# Meeting an exposed strand edge: a 65-residue minibinder against a PqqD family protein

The target is a PqqD family protein from unclassified Rothia, and its binding site poses a mixed chemical problem. A strand running through target S36 to I41 offers backbone groups that want hydrogen-bonding partners. Beside it lies a greasy surface that includes V44, I48, V65 and F83. Around these sit charged and polar residues: D16, D42, R14, Y29 and H86. A binder has to pair with the strand, cover the grease and answer the charges at once.

The target sequence: MLYSRHRASAFTLRSDVESTENFETDCLYIANLETSVISIIDGVGIAIWNLLEEPIEDIDLIAAVAQIFGETSEVVAEGTLTFLEHLQESGFVEIQ

The starting design is a minibinder with two helices flanking a pair of strands. Its first strand lines up with the target's strand, its second strand reaches toward target G79 to H86, and its helices rest near target D16, Y29 and I38.

The starting design: SSRRRDARAIIDELEELLERLAARPGEDGEIYVDFIRYTPGAGESRRERRPIPIRELLAEIRALR

The predicted pose of the binder on its target:
């Protein structure tokens, strides 16, 4: 399955807006501007959002997540797919 | 930088959206926000959809500026 960011998604990292760099964790503010759905995504989910910068196959996304976090693809596959499903349900990701 | 300008433009759009929602007559002033967390060691994703007062979210967004 080829996943991509929804075209109506507007998003920014907190760190790209604020001039200070002394916060403990970063977060992603994201909205679907067509539906007015807003989310705040923290920590590890930011990495998955970054991997979606270009359309990506689910198997390649899972492998990238596994590599980033030092796990096997088997360990992260179900959770990664569930996270993509949550993003899709919120209107931030679509299957091509 | 151009990256910071792009981020500020997005924050401006979010603020404008929230201001329009807050101005709607007859609304109780809340919006649902999805809080999505992924835990890679456990291979888990959790989604919590919580109602947030629009004016509280708007204040948070304004504080980023």
């Amino acid at each position: 399955m080829l996943y991509s960011r929804h075209r109506a998604s507007a998003f920014t990292l907190r760190s790209d807006v604020e001039s200070t760099e002394n916060f403990e964790t970063d977060c992603l503010y994201i909205a679907n501007l067509e539906t007015s759905v807003i989310s705040i995504i923290d920590g590890v989910g930011i990495a998955i959002w970054n991997l979606l910068e270009e359309p990506i196959e689910d198997i390649d996304l899972i492998a990238a997540v596994a590599q980033i976090f030092g796990e096997t693809s088997e360990v992260v596959a179900e959770g990664t797919l569930t996270f993509l499903e949550h993003l899709q349900e919120s209107g931030f990701v679509e299957i091509q | 930088s151009s990256r910071r300008r792009d981020a500020r433009a997005i924050i401006d759009e979010l603020e404008e959206l929230l201001e329009r929602l807050a101005a709607r007559p007859g609304e109780d002033g809340e919006i649902y926000v999805d809080f999505i967390r992924y835990t890679p060691g456990a291979g888990e994703s959790r989604r919590e959809r919580r109602p947030i007062p629009i004016r509280e979210l708007l204040a948070e967004i304004r504080a980023l500026r």

All of this is computed: the structures are predicted, and each verdict on binding is drawn from them, not from an experiment. Whether any of these designs really binds is unknown.

## The ends of the two helices

The first mutation is D6R, near the start of the binder's first helix. D6 makes no steady contact with the target. Against the target, D6R makes for a better predicted binder, and it becomes the working design. R6 makes no steady contact either, though the neighboring A7 now packs against target V17. The target does have an acidic residue nearby, D16, so swapping a negative charge for a positive one may help at a distance.

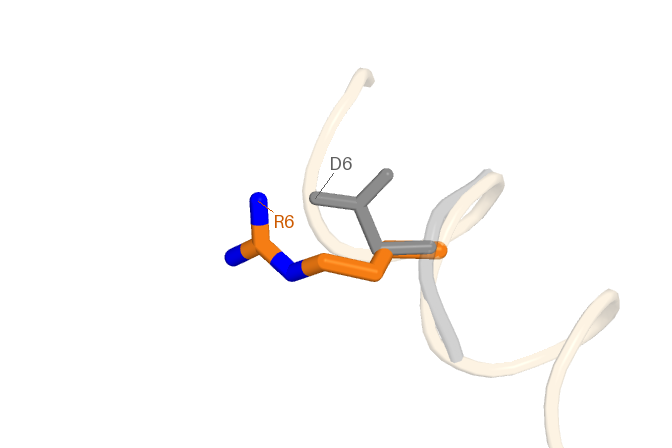
D6R in close-up, with the old side chain gray and the new one orange; no target residue (blue in these views) is close enough to be drawn. Only one of the repeated predictions is pictured each time, with dashes for its possible hydrogen bonds; some don't hold up in repeat predictions, and the text doesn't count them.

The next design carries E60K, on the second helix, where E60 hydrogen-bonds to target Y29. Our model suggests that E60K hinders recognition of the target, so E60 stays. K60 finds no steady partner, and two neighbors lose ground: I61 leaves target Y29 and L64 leaves target R14. R3 gains a salt bridge with target D16, evidently not enough to compensate. A likely reason is charge, since lysine brings a second positive group close to target R14.

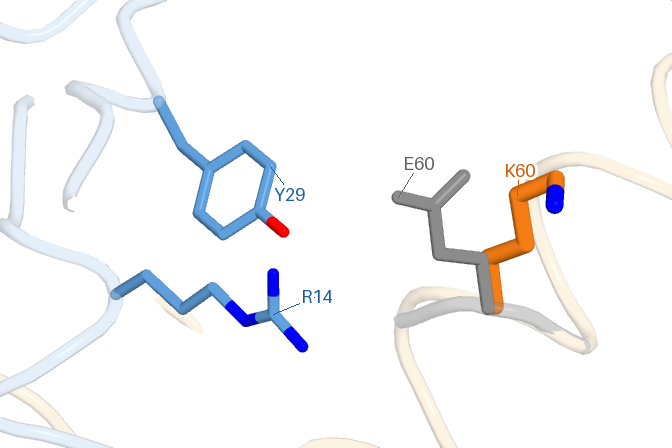
E60K in close-up, with target R14 and Y29.

## The strand pair and the helix beside it

Two mutations now arrive together, Y38F on the first strand and G43N on the second. Y38 sits in the greasy patch, touching target V44, I48, V65, G79, T80 and F83, while its hydroxyl hydrogen-bonds to T80 and the backbone of V76. G43 pairs backbone to backbone with target G79. With Y38F and G43N in place, the binder is predicted to outperform the running best, and both are kept. F38 holds every packing contact but gives up the hydrogen bonds. N43 keeps the backbone pairing, and its side chain adds hydrogen bonds to the backbone of target V75, E78 and G79. The new polar contacts probably outweigh the lost ones, though the two mutations are not tested apart.

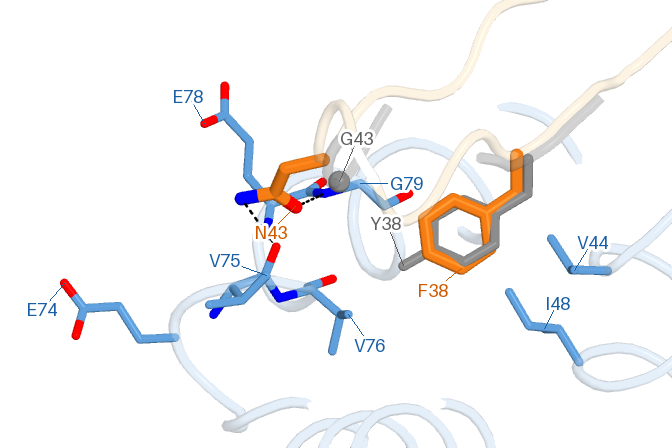
Y38F and G43N in close-up, with target V44, I48, E74, V75, V76, E78 and G79.

R37L changes a first-strand residue that forms a salt bridge with target D42. Predicted binding affinity following R37L turns out lower, and R37 is retained. L37 only grazes target D42 and F83, and N43 loses its backbone pairing with target G79. Leucine cannot answer the charge on D42, which is the simplest explanation.

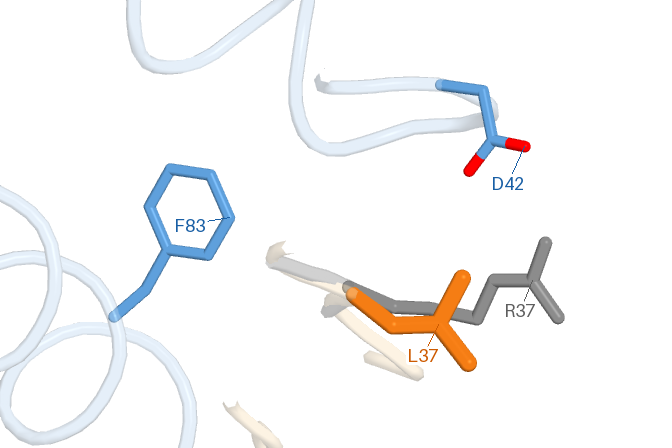
R37L in close-up, with target D42 and F83.

L17I is a subtle swap in the middle of the first helix, where L17 packs on target S36 and I38. Against the target, L17I makes for a worse binder, by prediction, and the working design is unchanged. I17 makes only light contact with target A31, L33, S36 and I38, while L14 picks up target Y29. The two side chains are equally greasy and equal in size, so the difference is presumably one of shape.

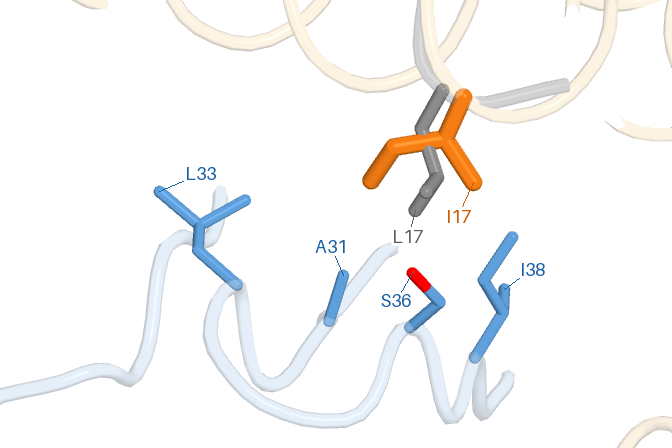
L17I in close-up, with target A31, L33, S36 and I38.

The next design combines R37T, S45A and R46I. R37 has its salt bridge with target D42; S45, on the second strand, hydrogen-bonds to the backbone of G79 and packs on T82 and F83; R46 lightly touches H86. Our model suggests that the trio hinders recognition of the target, and none of it is adopted. T37 merely brushes D42, A45 packs on G79 alone, and I46 has no steady contact. D34 also loses backbone hydrogen bonds to target I38 and S39. Losing the charge pair with D42 may contribute, but the three mutations cannot be separated.

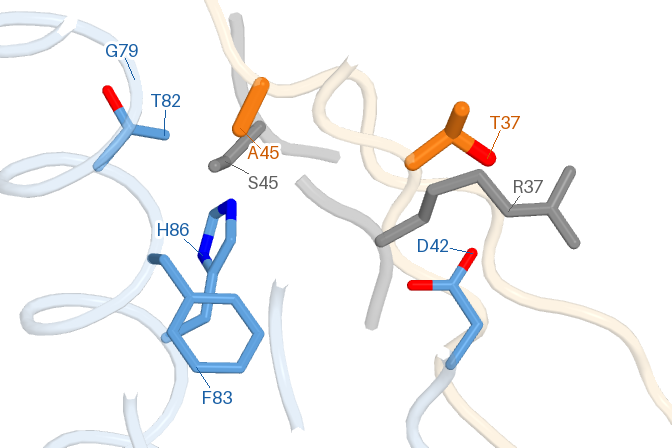
S45A and R37T in close-up, with target D42, G79, T82, F83 and H86.

## The first helix and the outer strand

S2T alters a residue at the very start of the first helix that has no steady contact with the target. With S2T in place, the binder is predicted to match the running best, and S2 remains. T2 has no steady contact either, so a small polar side chain replacing another has little to act on.

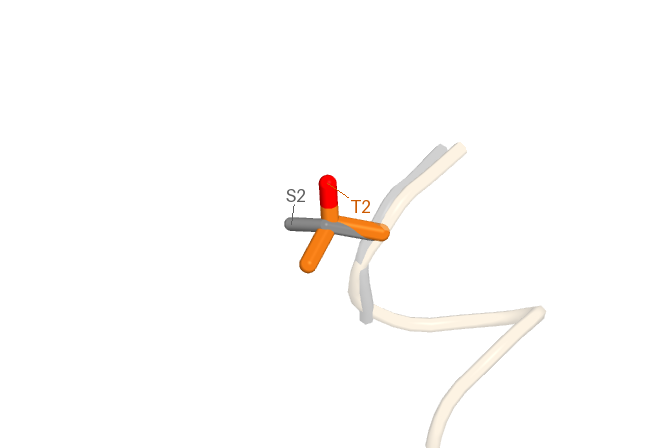
S2T in close-up, with no target residue close enough to be drawn.

A7L enlarges a small residue that packs on target D16 and V17. Predicted binding affinity following A7L turns out lower, and A7 stays. L7 still meets D16 but loses V17. Around it, R3 leaves D16, R4 loses a hydrogen bond to target S19, and I10 leaves T12. Gains elsewhere, such as V33 on target I38, do not make up for this. Leucine is probably too bulky for a spot where the helix runs close to the target.

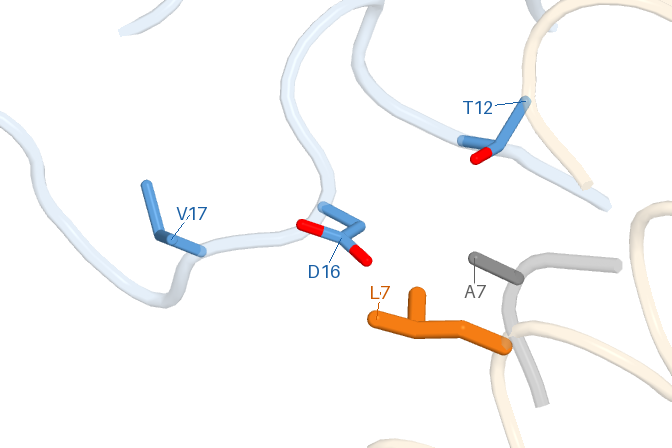
A7L in close-up, with target T12, D16 and V17.

Three mutations follow together: E13Q on the first helix, and R46I and R47A on the second strand. E13 lightly touches target L33 and R46 lightly touches H86. R47 does far more, packing on H86, forming a salt bridge with E89 and hydrogen-bonding to S90. Against the target, this trio makes for a better predicted binder, and all three are carried forward. The binder shifts its position. Q13 still only grazes L33, I46 brushes G79, and A47 packs on G79, T82 and F83. I11 gains target Y29, while D34 loses several hydrogen bonds. A small, nonpolar residue at 47 may sit more easily against F83, but the credit belongs to the group.

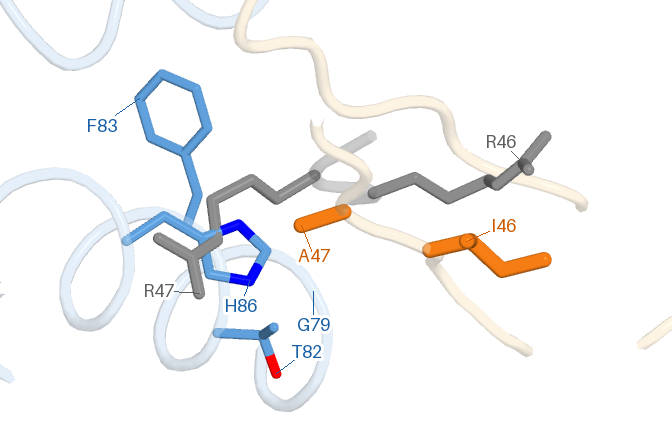
R47A and R46I in close-up, the old binder laid onto the new pose, with target G79, T82, F83 and H86.

R6D, A7S and I10V all fall on the first helix. R6 touches nothing steadily, A7 packs on target D16 and V17, and I10 packs on target A10, F11 and T12. Our model suggests that the combination does not affect recognition of the target, so it is set aside. D6 remains free of contacts. S7 keeps D16, loses V17 and gains a hydrogen bond to T12, while V10 holds all three of its partners. These are mild changes in size, which may be why little moves overall.

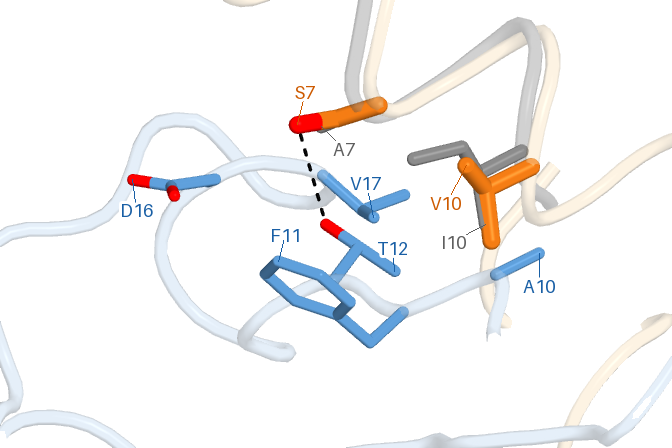
I10V and A7S in close-up, with target A10, F11, T12, D16 and V17.

## Across both helices and the strands

L17I returns, now with E48H on the second strand and I61W on the second helix. L17 packs on target S36 and I38, E48 grazes H86, and I61 packs on Y29. With these mutations in place, the binder is predicted to underperform the running best, and all three are dropped. Yet I17, H48 and W61 keep the contacts of the residues they replace. The losses lie nearby: S45 leaves target V76, R49 loses a hydrogen bond to the backbone of H86, and E60 leaves Y29. Tryptophan's bulk might disturb E60, but the contacts do not settle the matter.

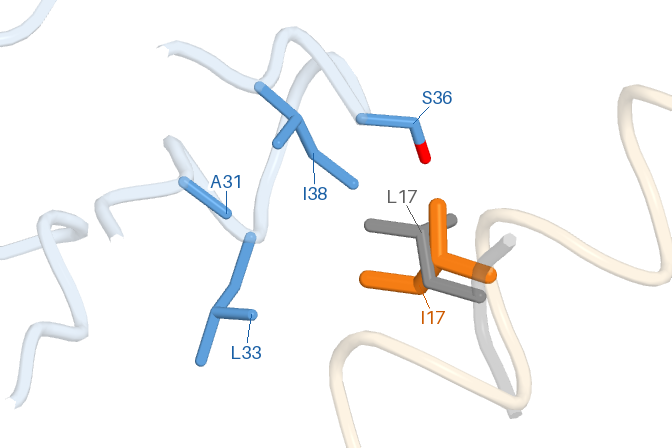
L17I in close-up, with target A31, L33, S36 and I38.

The next design pairs I36P on the first strand with S45V on the second. I36 packs on target V44, I48, G79 and F83. S45 pairs with V75 through its backbone, hydrogen-bonds through its side chain to the backbone of V75, V76 and G79, and packs on V76. Predicted binding affinity following the two mutations turns out lower, and neither is kept. P36 holds V44 and F83 but loses I48 and G79, and V45 packs on V76 and G79 without any hydrogen bond. Valine's side chain cannot form one, and proline fits poorly in a strand; either could be to blame.

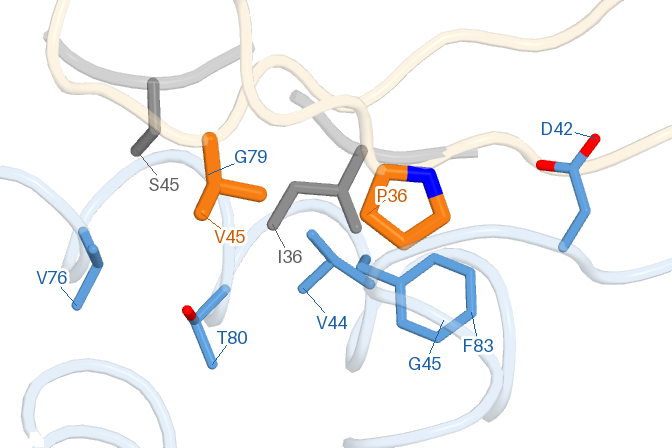
I36P and S45V in close-up, with target D42, V44, G45, V76, G79, T80 and F83.

I10A trims a first-helix residue that packs on target A10, F11 and T12. Against the target, I10A makes for an unchanged binder, by prediction, and I10 stays. The pose shifts, and the new alanine keeps target A10 and F11 but not T12. Q13 gains target A10 and L33, while I11 loses V17 and Y29. The gains and losses may roughly cancel.

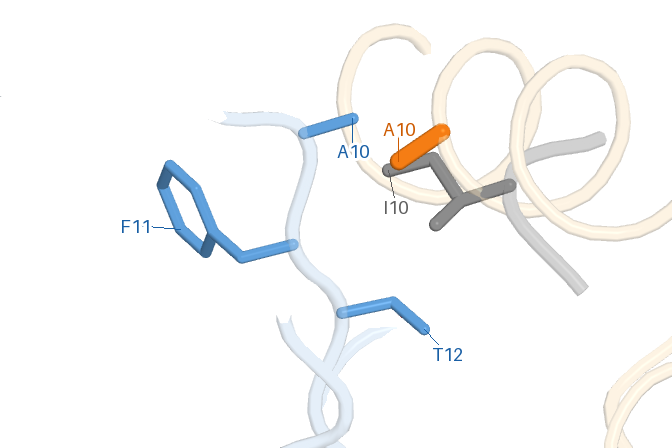
I10A in close-up, with target A10, F11 and T12.

L21I, late in the first helix, comes with P40K in the loop between the strands. L21 lightly touches target S36 and I38, and P40 packs on E71. Our model suggests that the pair does not affect recognition of the target, and the working design stands. I21 touches the same two residues just as lightly, and K40 only skims E71. With such slight contacts at both positions, there is probably little to win or lose.

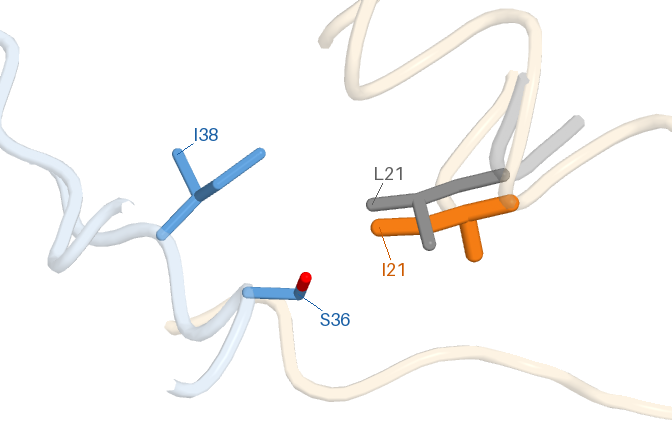
L21I in close-up, with target S36 and I38.

## The center of the first strand

D34I changes a residue in the middle of the first strand. D34 hydrogen-bonds to target S39, pairs through its backbone with I40 and D42, and packs on L87. With D34I in place, the binder is predicted to outperform the running best, and I34 is kept. The pose shifts: I34 pairs through its backbone with target I38 and I40 and also reaches S39 that way. V33 gains S39, F35 gains I40, and I36 gains a backbone pairing with I40, though I11 loses Y29. Removing a negative charge from a largely greasy strand contact is the likely benefit.

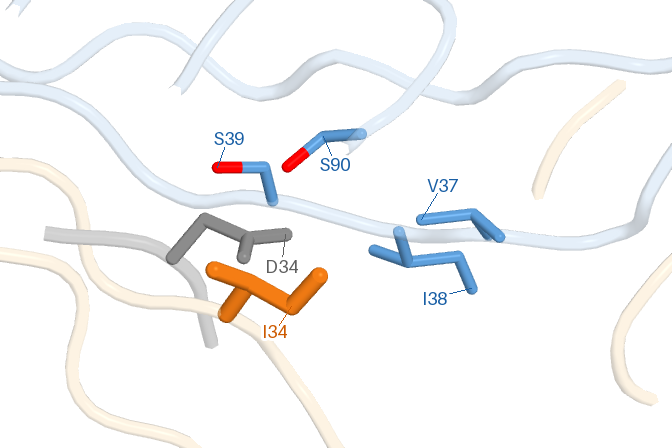
D34I in close-up, the old binder laid onto the new pose, with target V37, I38, S39 and S90.

I36M is next. I36 pairs through its backbone with target I40 and packs on I41, F83 and H86. Predicted binding affinity following I36M turns out unchanged, and I36 remains. M36 keeps all of these contacts and adds L87, F92 and a backbone pairing with D42. Meanwhile N43 loses its backbone pairing with G79 and a hydrogen bond to the backbone of E74. The longer side chain reaches further, but the losses next door may offset it.

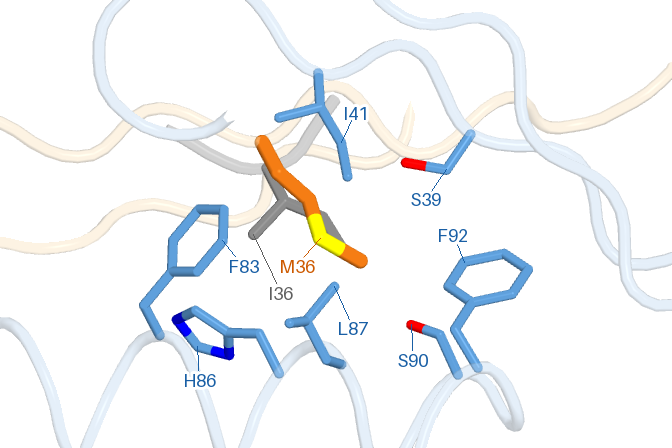
I36M in close-up, with target S39, I41, F83, H86, L87, S90 and F92.

P25Y, at the end of the first helix, is joined by Y32E on the first strand. P25 has no steady contact, and Y32 only grazes target I38. Against the target, the pair makes for a better predicted binder, and both mutations are adopted. Y25 still touches nothing steadily, E32 grazes I38 as before, and nearby I31 and V33 each lose a contact. Nothing in the contacts explains the gain.

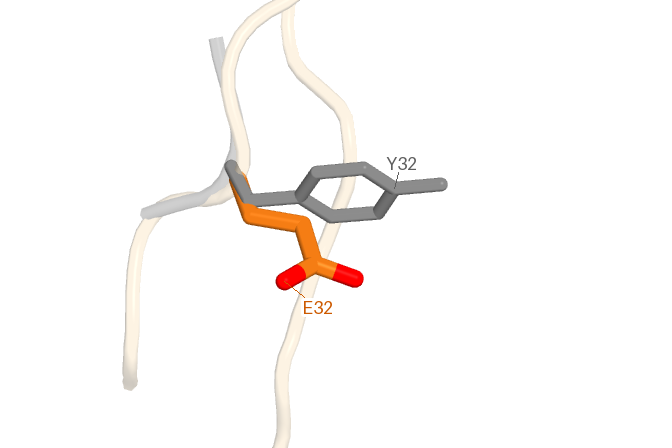
Y32E in close-up, with no target residue close enough to be drawn.

I36M now reappears with R37T and S45A. I36 pairs with target I40 and packs on I41, F83 and H86; R37 holds its salt bridge with D42; S45 hydrogen-bonds to the backbone of G79, packs on T82 and F83, and reaches H86 through its own backbone. Our model suggests that this trio does not affect recognition of the target, and it is not taken up. M36 again adds L87 and F92, T37 barely meets D42, and A45 loses only the bond to G79. The extra reach of methionine may compensate for the lost charge pair, but the grouping hides this.

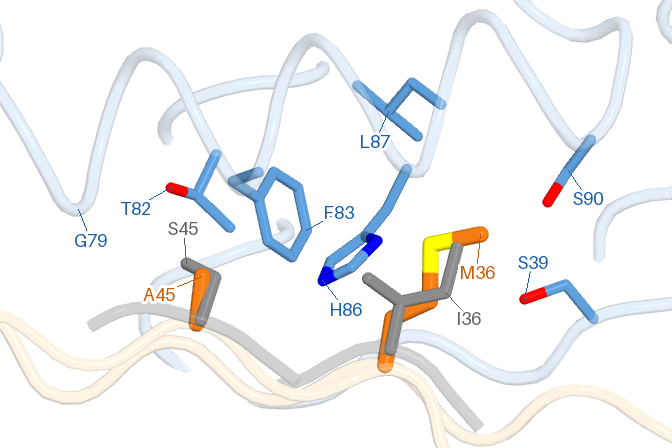
I36M and S45A in close-up, with target S39, G79, T82, F83, H86, L87 and S90.

## The finished interface

The best design is therefore the one that took up P25Y and Y32E, and it is predicted to be far better than the start. It also carries D6R, E13Q, D34I, Y38F, G43N, R46I and R47A.

The final design: SSRRRRARAIIDQLEELLERLAARYGEDGEIEVIFIRFTPGANESIAERRPIPIRELLAEIRALR

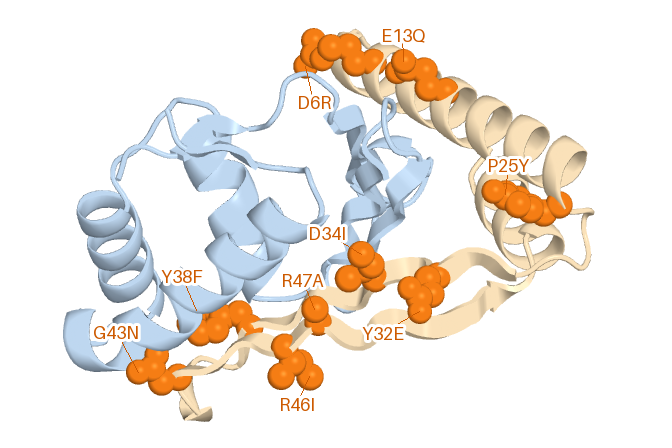
The whole final complex, target pale blue and binder pale orange, with the side chains that differ from the start shown as orange spheres.

## What this target wants from a binder

The predictions favor a first strand that pairs with target I38 to I40 and carries greasy side chains. Isoleucine is preferred to aspartate at 34; at 36, isoleucine and methionine serve alike, while proline appears only in a losing pair. Phenylalanine at 38 covers the patch around V44 and F83, and asparagine at 43 grips the backbone near G79, though these two were tested only together.

Arginine at 37 suits target D42. Leucine there is predicted to be worse, while threonine gives mixed results in combinations. Serine at 45 is a sound choice: valine appears only in a losing pair, and alanine's record is mixed.

On the first helix, position 7 should stay small, position 17 favors leucine over isoleucine, and position 10 tolerates trimming. On the second helix, glutamate at 60 suits Y29 and lysine does not. The things to avoid are bulk at 7, a positive charge at 60 and a buried negative charge at 34. The gains that came with changes at 25 and 32, or at 13, 46 and 47, are best treated as group effects, not rules for single positions.